# Mutating a minibinder against a Bacillus DUF6573 protein

The target is a DUF6573 family protein from the Bacillus cereus group.

Target sequence: MNSLFGPAIHTYTRAEAIADGSLIDISNTAKEAGITIPIAITKRVFDFMVDNESEKDPVAMDWKTYDICSMLVYAAKRLPGNSEMLYPIVRICNGEESNVNLKATILGGDNGEPVFTVSLPDED

Starting binder: MSKKEKKVEKLEEMGEEFIEELFEVVEEIYKNNKDEESKEKVDKMLLMIQRLAYAHRKLIKSLKKAL

Folding the sequences together gives this model.
């Protein structure tokens, strides 16, 4: 079907979303938590959960990123086979803690490989 | 590395191992229980363990700064 229009018809790729900042690739941190497939969080998750302090602390941002991964692993063990799941996590912002949910979706990446995308529950 | 530095490094490792064991115990206890009450208990415990991990890491960071 796309052959009729050649390169003028372009599908927005995961690689482009990472390049333009709509997705943030957290796969390196995810390996530490035991996730071996590519994983990214949306910009909204990043701002809400990770880069949410008035004073930047890269070490704390790494801990928050790790928590997104590790809490997903624990949730996935209880809900195997779901392509979309909600999982609970503690949000830490300026020393305040609150319970929130994140949405994890597993879909095919640009080459058909399974990939995780983590988003806010109200994100499409 | 000083004696104090070695002690703090050991505590960091012990704490991370303790946290990992807590997650594993929760998973083992509830692995076959899928009802709503069990799910709620598991979620509550996992969130508590995450808070514990954060507190541990903050304390270790503070101890390292004090060295």
């Amino acid at each position: 079907m796309n052959s009729l229009f050649g390169p003028a018809i372009h599908t927005y790729t995961r690689a482009e979303a990472i390049a333009d900042g709509s997705l943030i690739d957290i796969s390196n941190t995810a390996k530490e938590a035991g996730i071996t497939i590519p994983i990214a969080i949306t910009k909204r998750v990043f701002d809400f959960m990770v880069d949410n302090e008035s004073e930047k602390d890269p070490v704390a941002m790494d801990w928050k990123t790790y928590d997104i991964c590790s809490m997903l692993v624990y949730a996935a063990k209880r809900l195997p086979g779901n392509s979309e799941m909600l999982y609970p996590i503690v949000r830490i912002c300026n020393g305040e803690e609150s319970n929130v949910n994140l949405k994890a979706t597993i879909l095919g990446g640009d080459n058909g490989e399974p990939v995780f995308t983590v988003s806010l529950p109200d994100e499409d | 590395m000083s004696k104090k530095e070695k002690k703090v490094e050991k505590l960091e490792e012990m704490g991370e191992e303790f946290i990992e064991e807590l997650f594993e115990v929760v998973e083992e206890i509830y692995k076959n229980n899928k009802d709503e009450e069990s799910k709620e208990k598991v979620d509550k415990m996992l969130l508590m363990i995450q808070r514990l991990a954060y507190a541990h890491r903050k304390l270790i960071k503070s101890l390292k700064k004090a060295l």

All structures and effects here come from comparing computed models of the interface, not from measurement.

## 1. Glu27Lys

Glu27, in the binder's first helix, packs against target Lys77 and forms a salt bridge with it. Following Glu27Lys, the binder is predicted to bind more weakly, so the starting design remains the incumbent. Several contacts shift elsewhere, but the likeliest cause is repulsion between the new lysine and target Lys77.

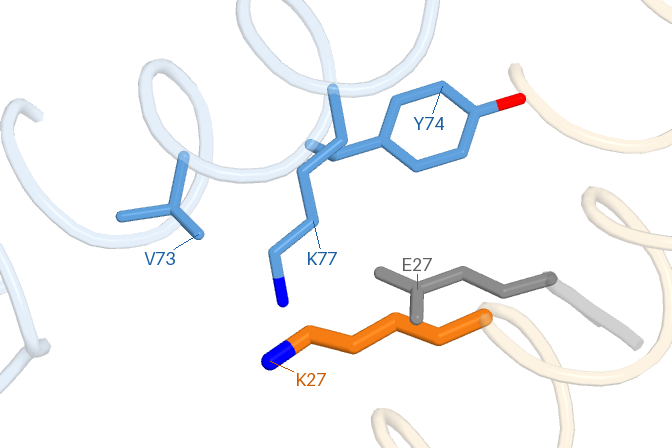
Glu27Lys near target Tyr74 and Lys77, with the old side chain gray, the new one orange and target residues blue. Dashes in these pictures mark polar contacts in a single prediction; the text follows the consensus of the predictions, so the two can differ.

## 2. Lys39Arg

Lys39, in the binder's second helix, only grazes target Arg78. Under Lys39Arg, predicted affinity holds steady, and the incumbent stays. Arginine keeps both the charge and the marginal contact, which probably explains the indifference.

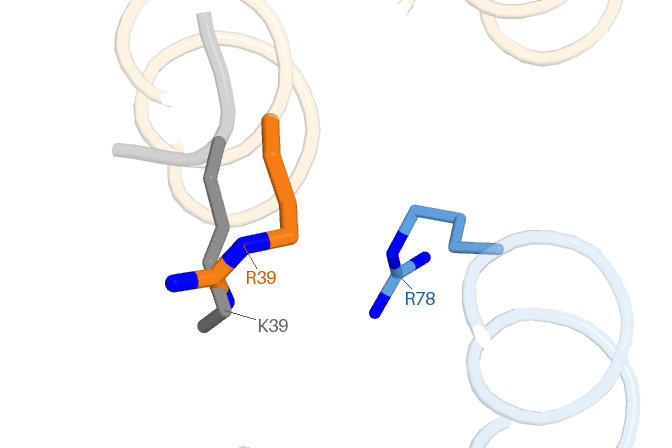
Lys39Arg beside target Arg78.

## 3. Asp43Ser and Arg51Leu

In the binder's second helix, Asp43 rests on target Pro88, while Arg51 packs on target Val90, forms a salt bridge with Glu97 and hydrogen-bonds to Asn99. These mutations yield a far looser binder in the model and are dropped.

The binder docks differently, with Ser43 hydrogen-bonding to target Asn99 and Leu51 just brushing target Trp63. Losing arginine's polar links may unseat it, though the two mutations cannot be separated here.

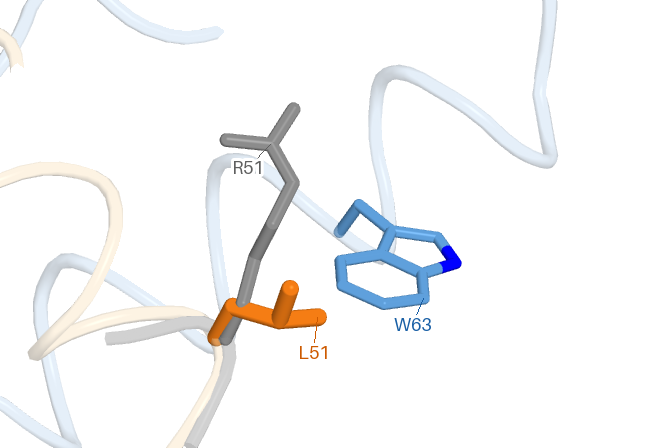
Arg51Leu and target Trp63, with the two designs superimposed.

## 4. Asn33Glu and Lys58Leu

The binder's loop residue Asn33 grazes target Arg78, and its second-helix Lys58 grazes target Trp63. With both mutations, binding is expected to stay level with the incumbent, which is kept. Glu33 finds no lasting partner despite its negative charge, and Leu58 remains peripheral.

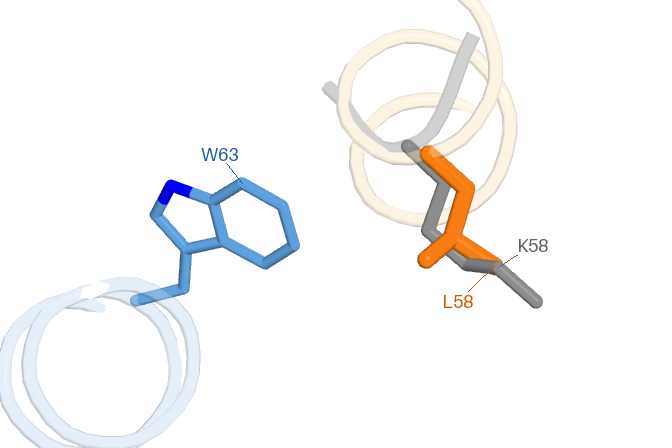
Lys58Leu beside target Trp63.

## 5. Leu47Ala and Lys58Ile

Leu47, midway along the binder's second helix, covers target strand residues Pro88, Ile89, Val90 and Asn99, while Lys58 hardly reaches target Trp63. This pair makes predicted binding weaker and is discarded.

Ala47 only skims target Val90 and Asn99, and Ile58 has no stable contact. The lost leucine packing is the likelier cause, since a methyl group cannot cover the same surface.

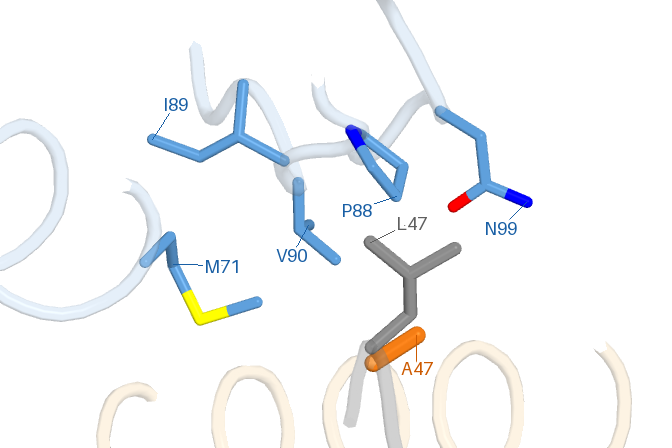
Leu47Ala against target Pro88, Ile89, Val90 and Asn99.

## 6. Glu27Gln and Gln50Ile

Binder Glu27 pairs with target Lys77. Gln50, in the binder's second helix, packs on target Asp67, Met71 and Val90, hydrogen-bonding to Asp67 and to the backbone of Val90. Following these mutations, the binder is predicted to bind far more weakly, and the incumbent stands.

The model finds no reliable docking arrangement, so new contacts cannot be read. Isoleucine cannot make glutamine's side-chain hydrogen bonds, a plausible but unisolated cause.

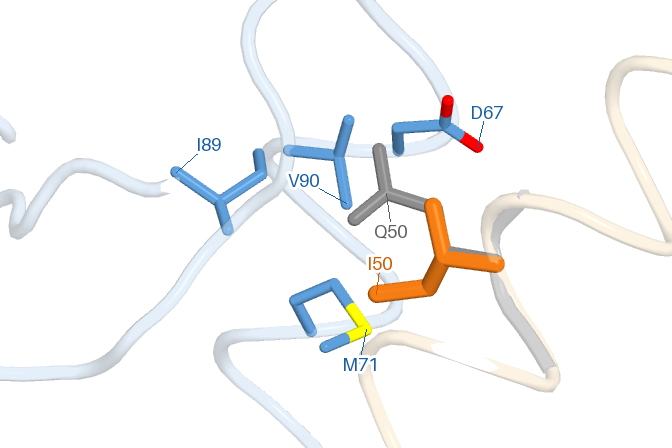
Gln50Ile overlaid on the incumbent's pose near target Asp67, Met71 and Val90.

## 7. Phe23Tyr

Phe23, in the binder's first helix, lies against target Met71 and Tyr74. Under Phe23Tyr, computed affinity goes down, so phenylalanine stays. Tyr23 keeps only the Tyr74 contact, and binder Tyr54 and Lys61 lose their packing on target Trp63. The added hydroxyl may fit this largely nonpolar patch poorly and nudge the binder.

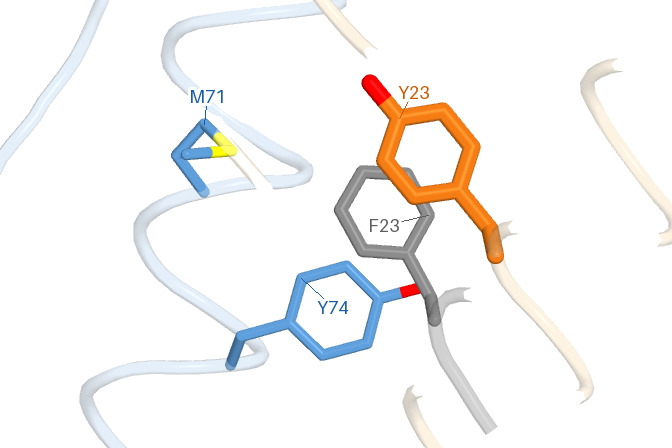
Phe23Tyr beside target Met71 and Tyr74.

## 8. Tyr54Phe and Lys58Arg

Tyr54, in the binder's second helix, packs on target Trp63 and Ile92, and Lys58 sits a turn away at the edge of Trp63. This candidate is modelled as a looser binder and is not kept. Phe54 retains both partners and adds target Lys64, while Arg58 stays marginal. These contacts do not explain the decline.

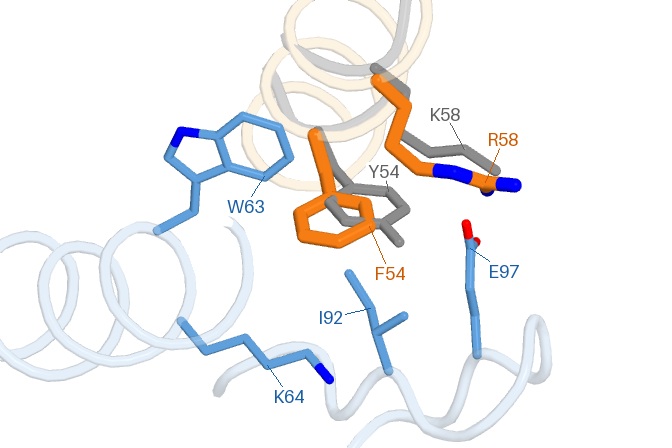
Tyr54Phe and Lys58Arg near target Trp63, Lys64 and Ile92.

## 9. Asp43Val

Binder Asp43 leans on target Pro88. With Asp43Val, binding is expected to match the incumbent's, so aspartate stays. Valine packs on the same proline, suggesting that this position does not need a charge.

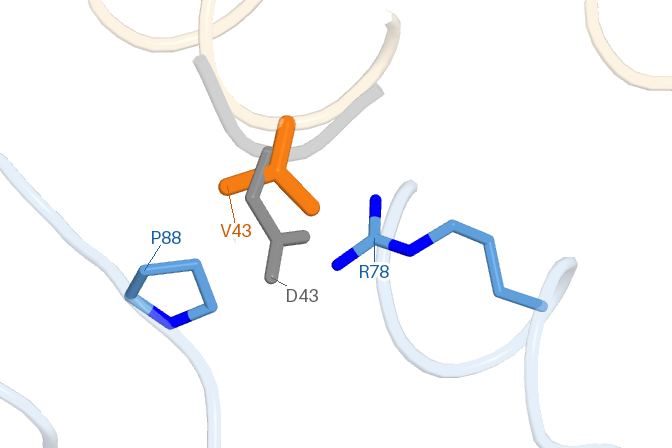
Asp43Val near target Arg78 and Pro88.

## 10. Glu27Arg and Gln50Trp

Binder Glu27 forms the salt bridge to target Lys77, and binder Gln50 links target Asp67 to the Val90 backbone. These mutations make predicted binding far weaker and are rejected.

No dependable pose emerges. Arginine could repel target Lys77, as lysine seems to, and tryptophan may be too bulky for glutamine's place. Either or both could be responsible.

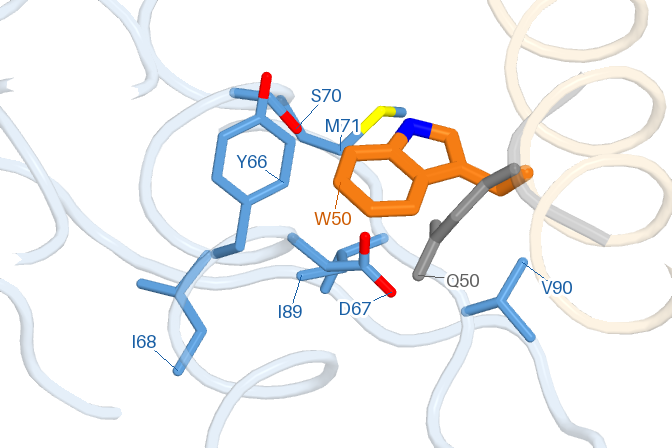
Gln50Trp overlaid on the incumbent's pose near target Asp67, Met71 and Val90.

## 11. Lys58Leu

This candidate changes only binder Lys58, which lightly touches target Trp63. Following Lys58Leu, the binder is predicted to bind about as strongly as before, leaving the incumbent in place. Leucine touches Trp63 just as lightly, so its hydrophobicity apparently goes unused.

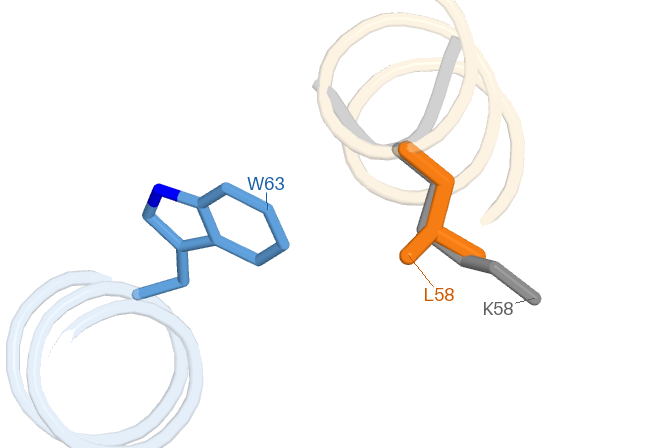
Lys58Leu next to target Trp63.

## 12. Arg57Val and Lys58Phe

Arg57, late in the binder's second helix, packs on target Trp63 and forms a salt bridge with target Asp67, while Lys58 only skirts Trp63. Under these mutations, predicted affinity drops sharply, and neither is kept.

Val57 still meets Trp63 but cannot pair with Asp67, and Phe58 makes no persistent contact. Since position 58 tolerates leucine, the missing salt bridge is the main suspect, though phenylalanine is untested alone.

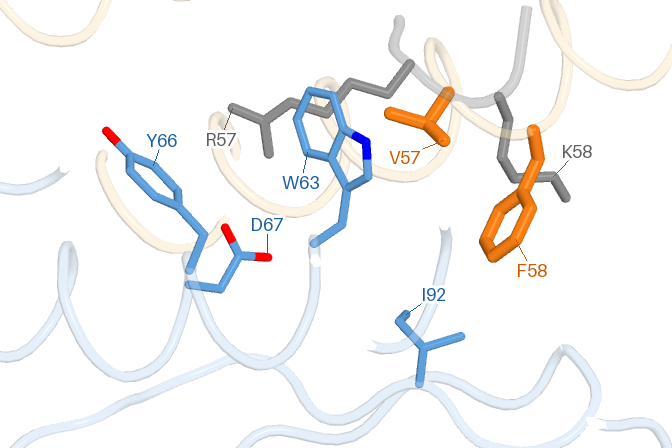
Arg57Val and Lys58Phe near target Trp63 and Asp67.

## 13. Lys39Ser and Tyr54Ile

Binder Lys39 grazes target Arg78, and binder Tyr54 spans target Trp63 and Ile92. These mutations yield a tighter binder in the model, and both carry forward in the new incumbent.

Ile54 exchanges Trp63 for target Val90 while keeping Ile92, and binder Lys61 also stops packing on Trp63. Ser39 still barely meets Arg78. A branched aliphatic side chain may fit the target strand better than a ring, and serine removes a positive charge near Arg78. Either could account for the gain.

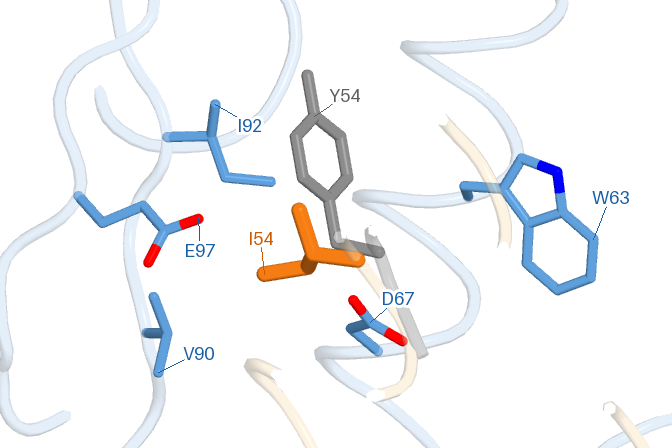
Tyr54Ile among target Trp63, Val90 and Ile92.

## 14. Leu47Lys and Gln50Met

Binder Leu47 covers the target strand around Ile89, next to binder Gln50 and its hydrogen bonds to target Asp67 and Val90. With this pair, binding is expected to fall far below the incumbent's, so both are dropped.

Lys47 loses target Ile89 and brings charge onto a mostly nonpolar surface. Met50 preserves glutamine's packing and adds Ile89, but loses both hydrogen bonds. Packing alone may be insufficient at position 50, although the lysine could also be to blame.

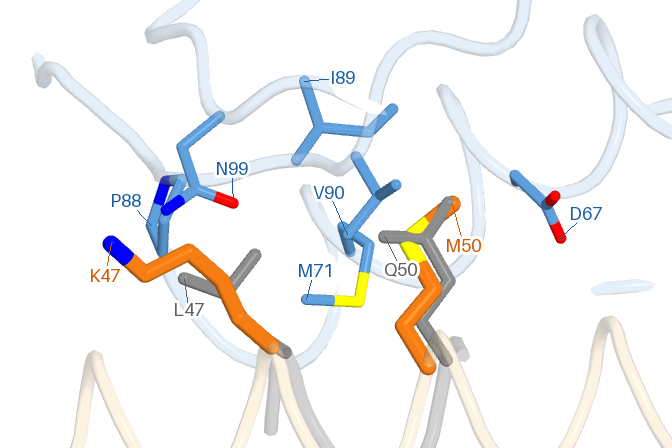
Gln50Met and Leu47Lys near target Asp67, Met71, Ile89 and Val90.

## 15. Lys31His

Lys31, in the loop between the binder's helices, has no lasting contact with the target. Lys31His makes predicted binding essentially no different, and the incumbent stays. Histidine finds no partner either, which likely explains the result.

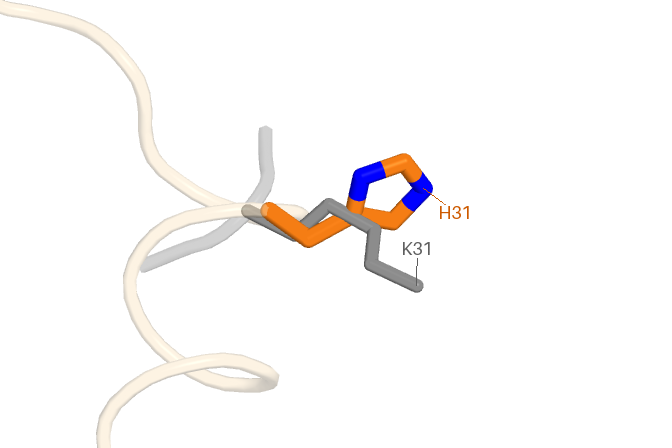
Lys31His, with no target residue close enough to draw.

## 16. Arg51Tyr and Ile54Phe

Binder Arg51 engages target Val90, Glu97 and Asn99, while binder Ile54 packs on target Val90 and Ile92. Following these mutations, the binder is predicted to bind much more weakly, and the candidate is discarded.

Tyr51 keeps a hydrogen bond to Asn99 but loses the Glu97 salt bridge. Phe54 trades Val90 for Glu97, and binder Leu47 comes away from Val90 and Asn99. The lost charge pair and crowding by two rings may both contribute.

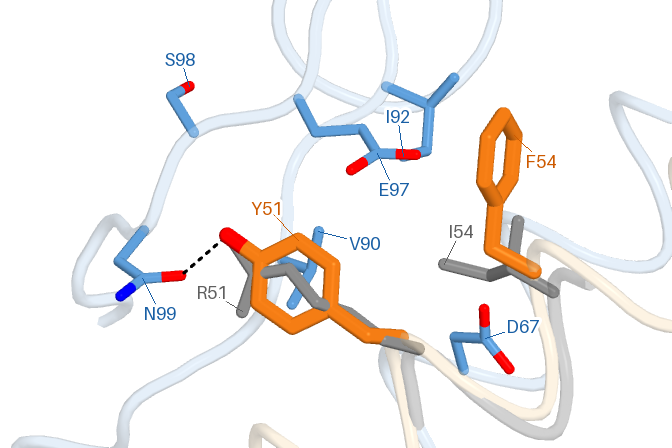
Arg51Tyr and Ile54Phe near target Val90, Ile92, Glu97 and Asn99.

## 17. Glu27Val

Binder Glu27 still packs on target Lys77 and pairs with its charge. Under Glu27Val, predicted affinity goes up, making this candidate the incumbent.

Val27 packs against target Tyr74, Lys77 and Arg78. Binder Asn32 and Asn33 gain backbone-mediated hydrogen bonds with Arg78, and Ser39 now hydrogen-bonds to it too, while binder Asp43 and Lys61 lose salt bridges to target Arg78 and Asp57, respectively. Compact valine may let the loop settle closer. Glutamate's salt bridge thus appears replaceable, and the earlier loss with lysine probably reflects repulsion.

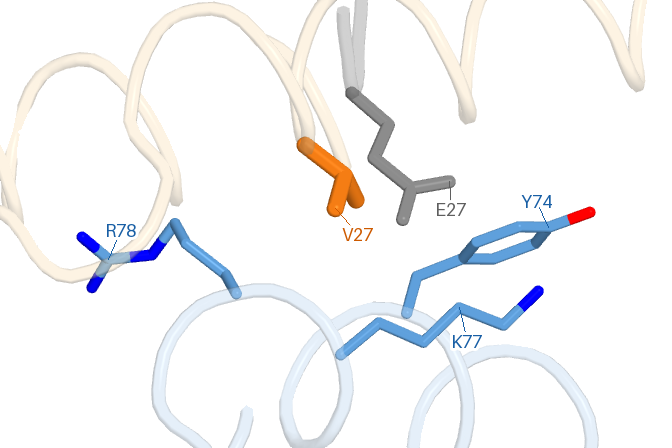
Glu27Val against target Tyr74, Lys77 and Arg78.

## The final design and what the target favors

The best design combines Glu27Val, Lys39Ser and Tyr54Ile. It is predicted to bind far better than the starting binder, with a confidently modelled interface.

Final binder: MSKKEKKVEKLEEMGEEFIEELFEVVVEIYKNNKDEESSEKVDKMLLMIQRLAIAHRKLIKSLKKAL

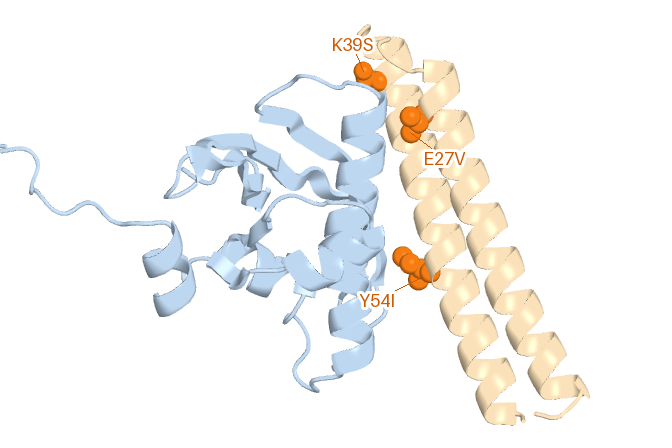
The final complex, with the target pale blue, the binder pale orange and the mutated side chains as orange spheres.

Against the target's helix, the predictions favor nonpolar binder side chains: phenylalanine at 23 on Met71 and Tyr74, and valine at 27 on Tyr74, Lys77 and Arg78. Binder Glu24 supplies a salt bridge to target Lys77, while the binder's loop and Ser39 hydrogen-bond with target Arg78. Along the target strand from Pro88 to Ile92, they favor leucine at binder position 47 and isoleucine at 54.

They also favor keeping three polar binder residues: Gln50 for target Asp67 and the Val90 backbone, Arg51 for target Glu97 and Asn99, and Arg57 for target Asp67. Every candidate replacing one is predicted to bind far more weakly, though each carries a second mutation.

Binder positions 31, 33, 43 and 58 accept at least one substitution with little predicted effect. The models argue against positive charge at 27 and tyrosine at 23, and, less directly, against a tiny or charged side chain at 47 and phenylalanine at 54.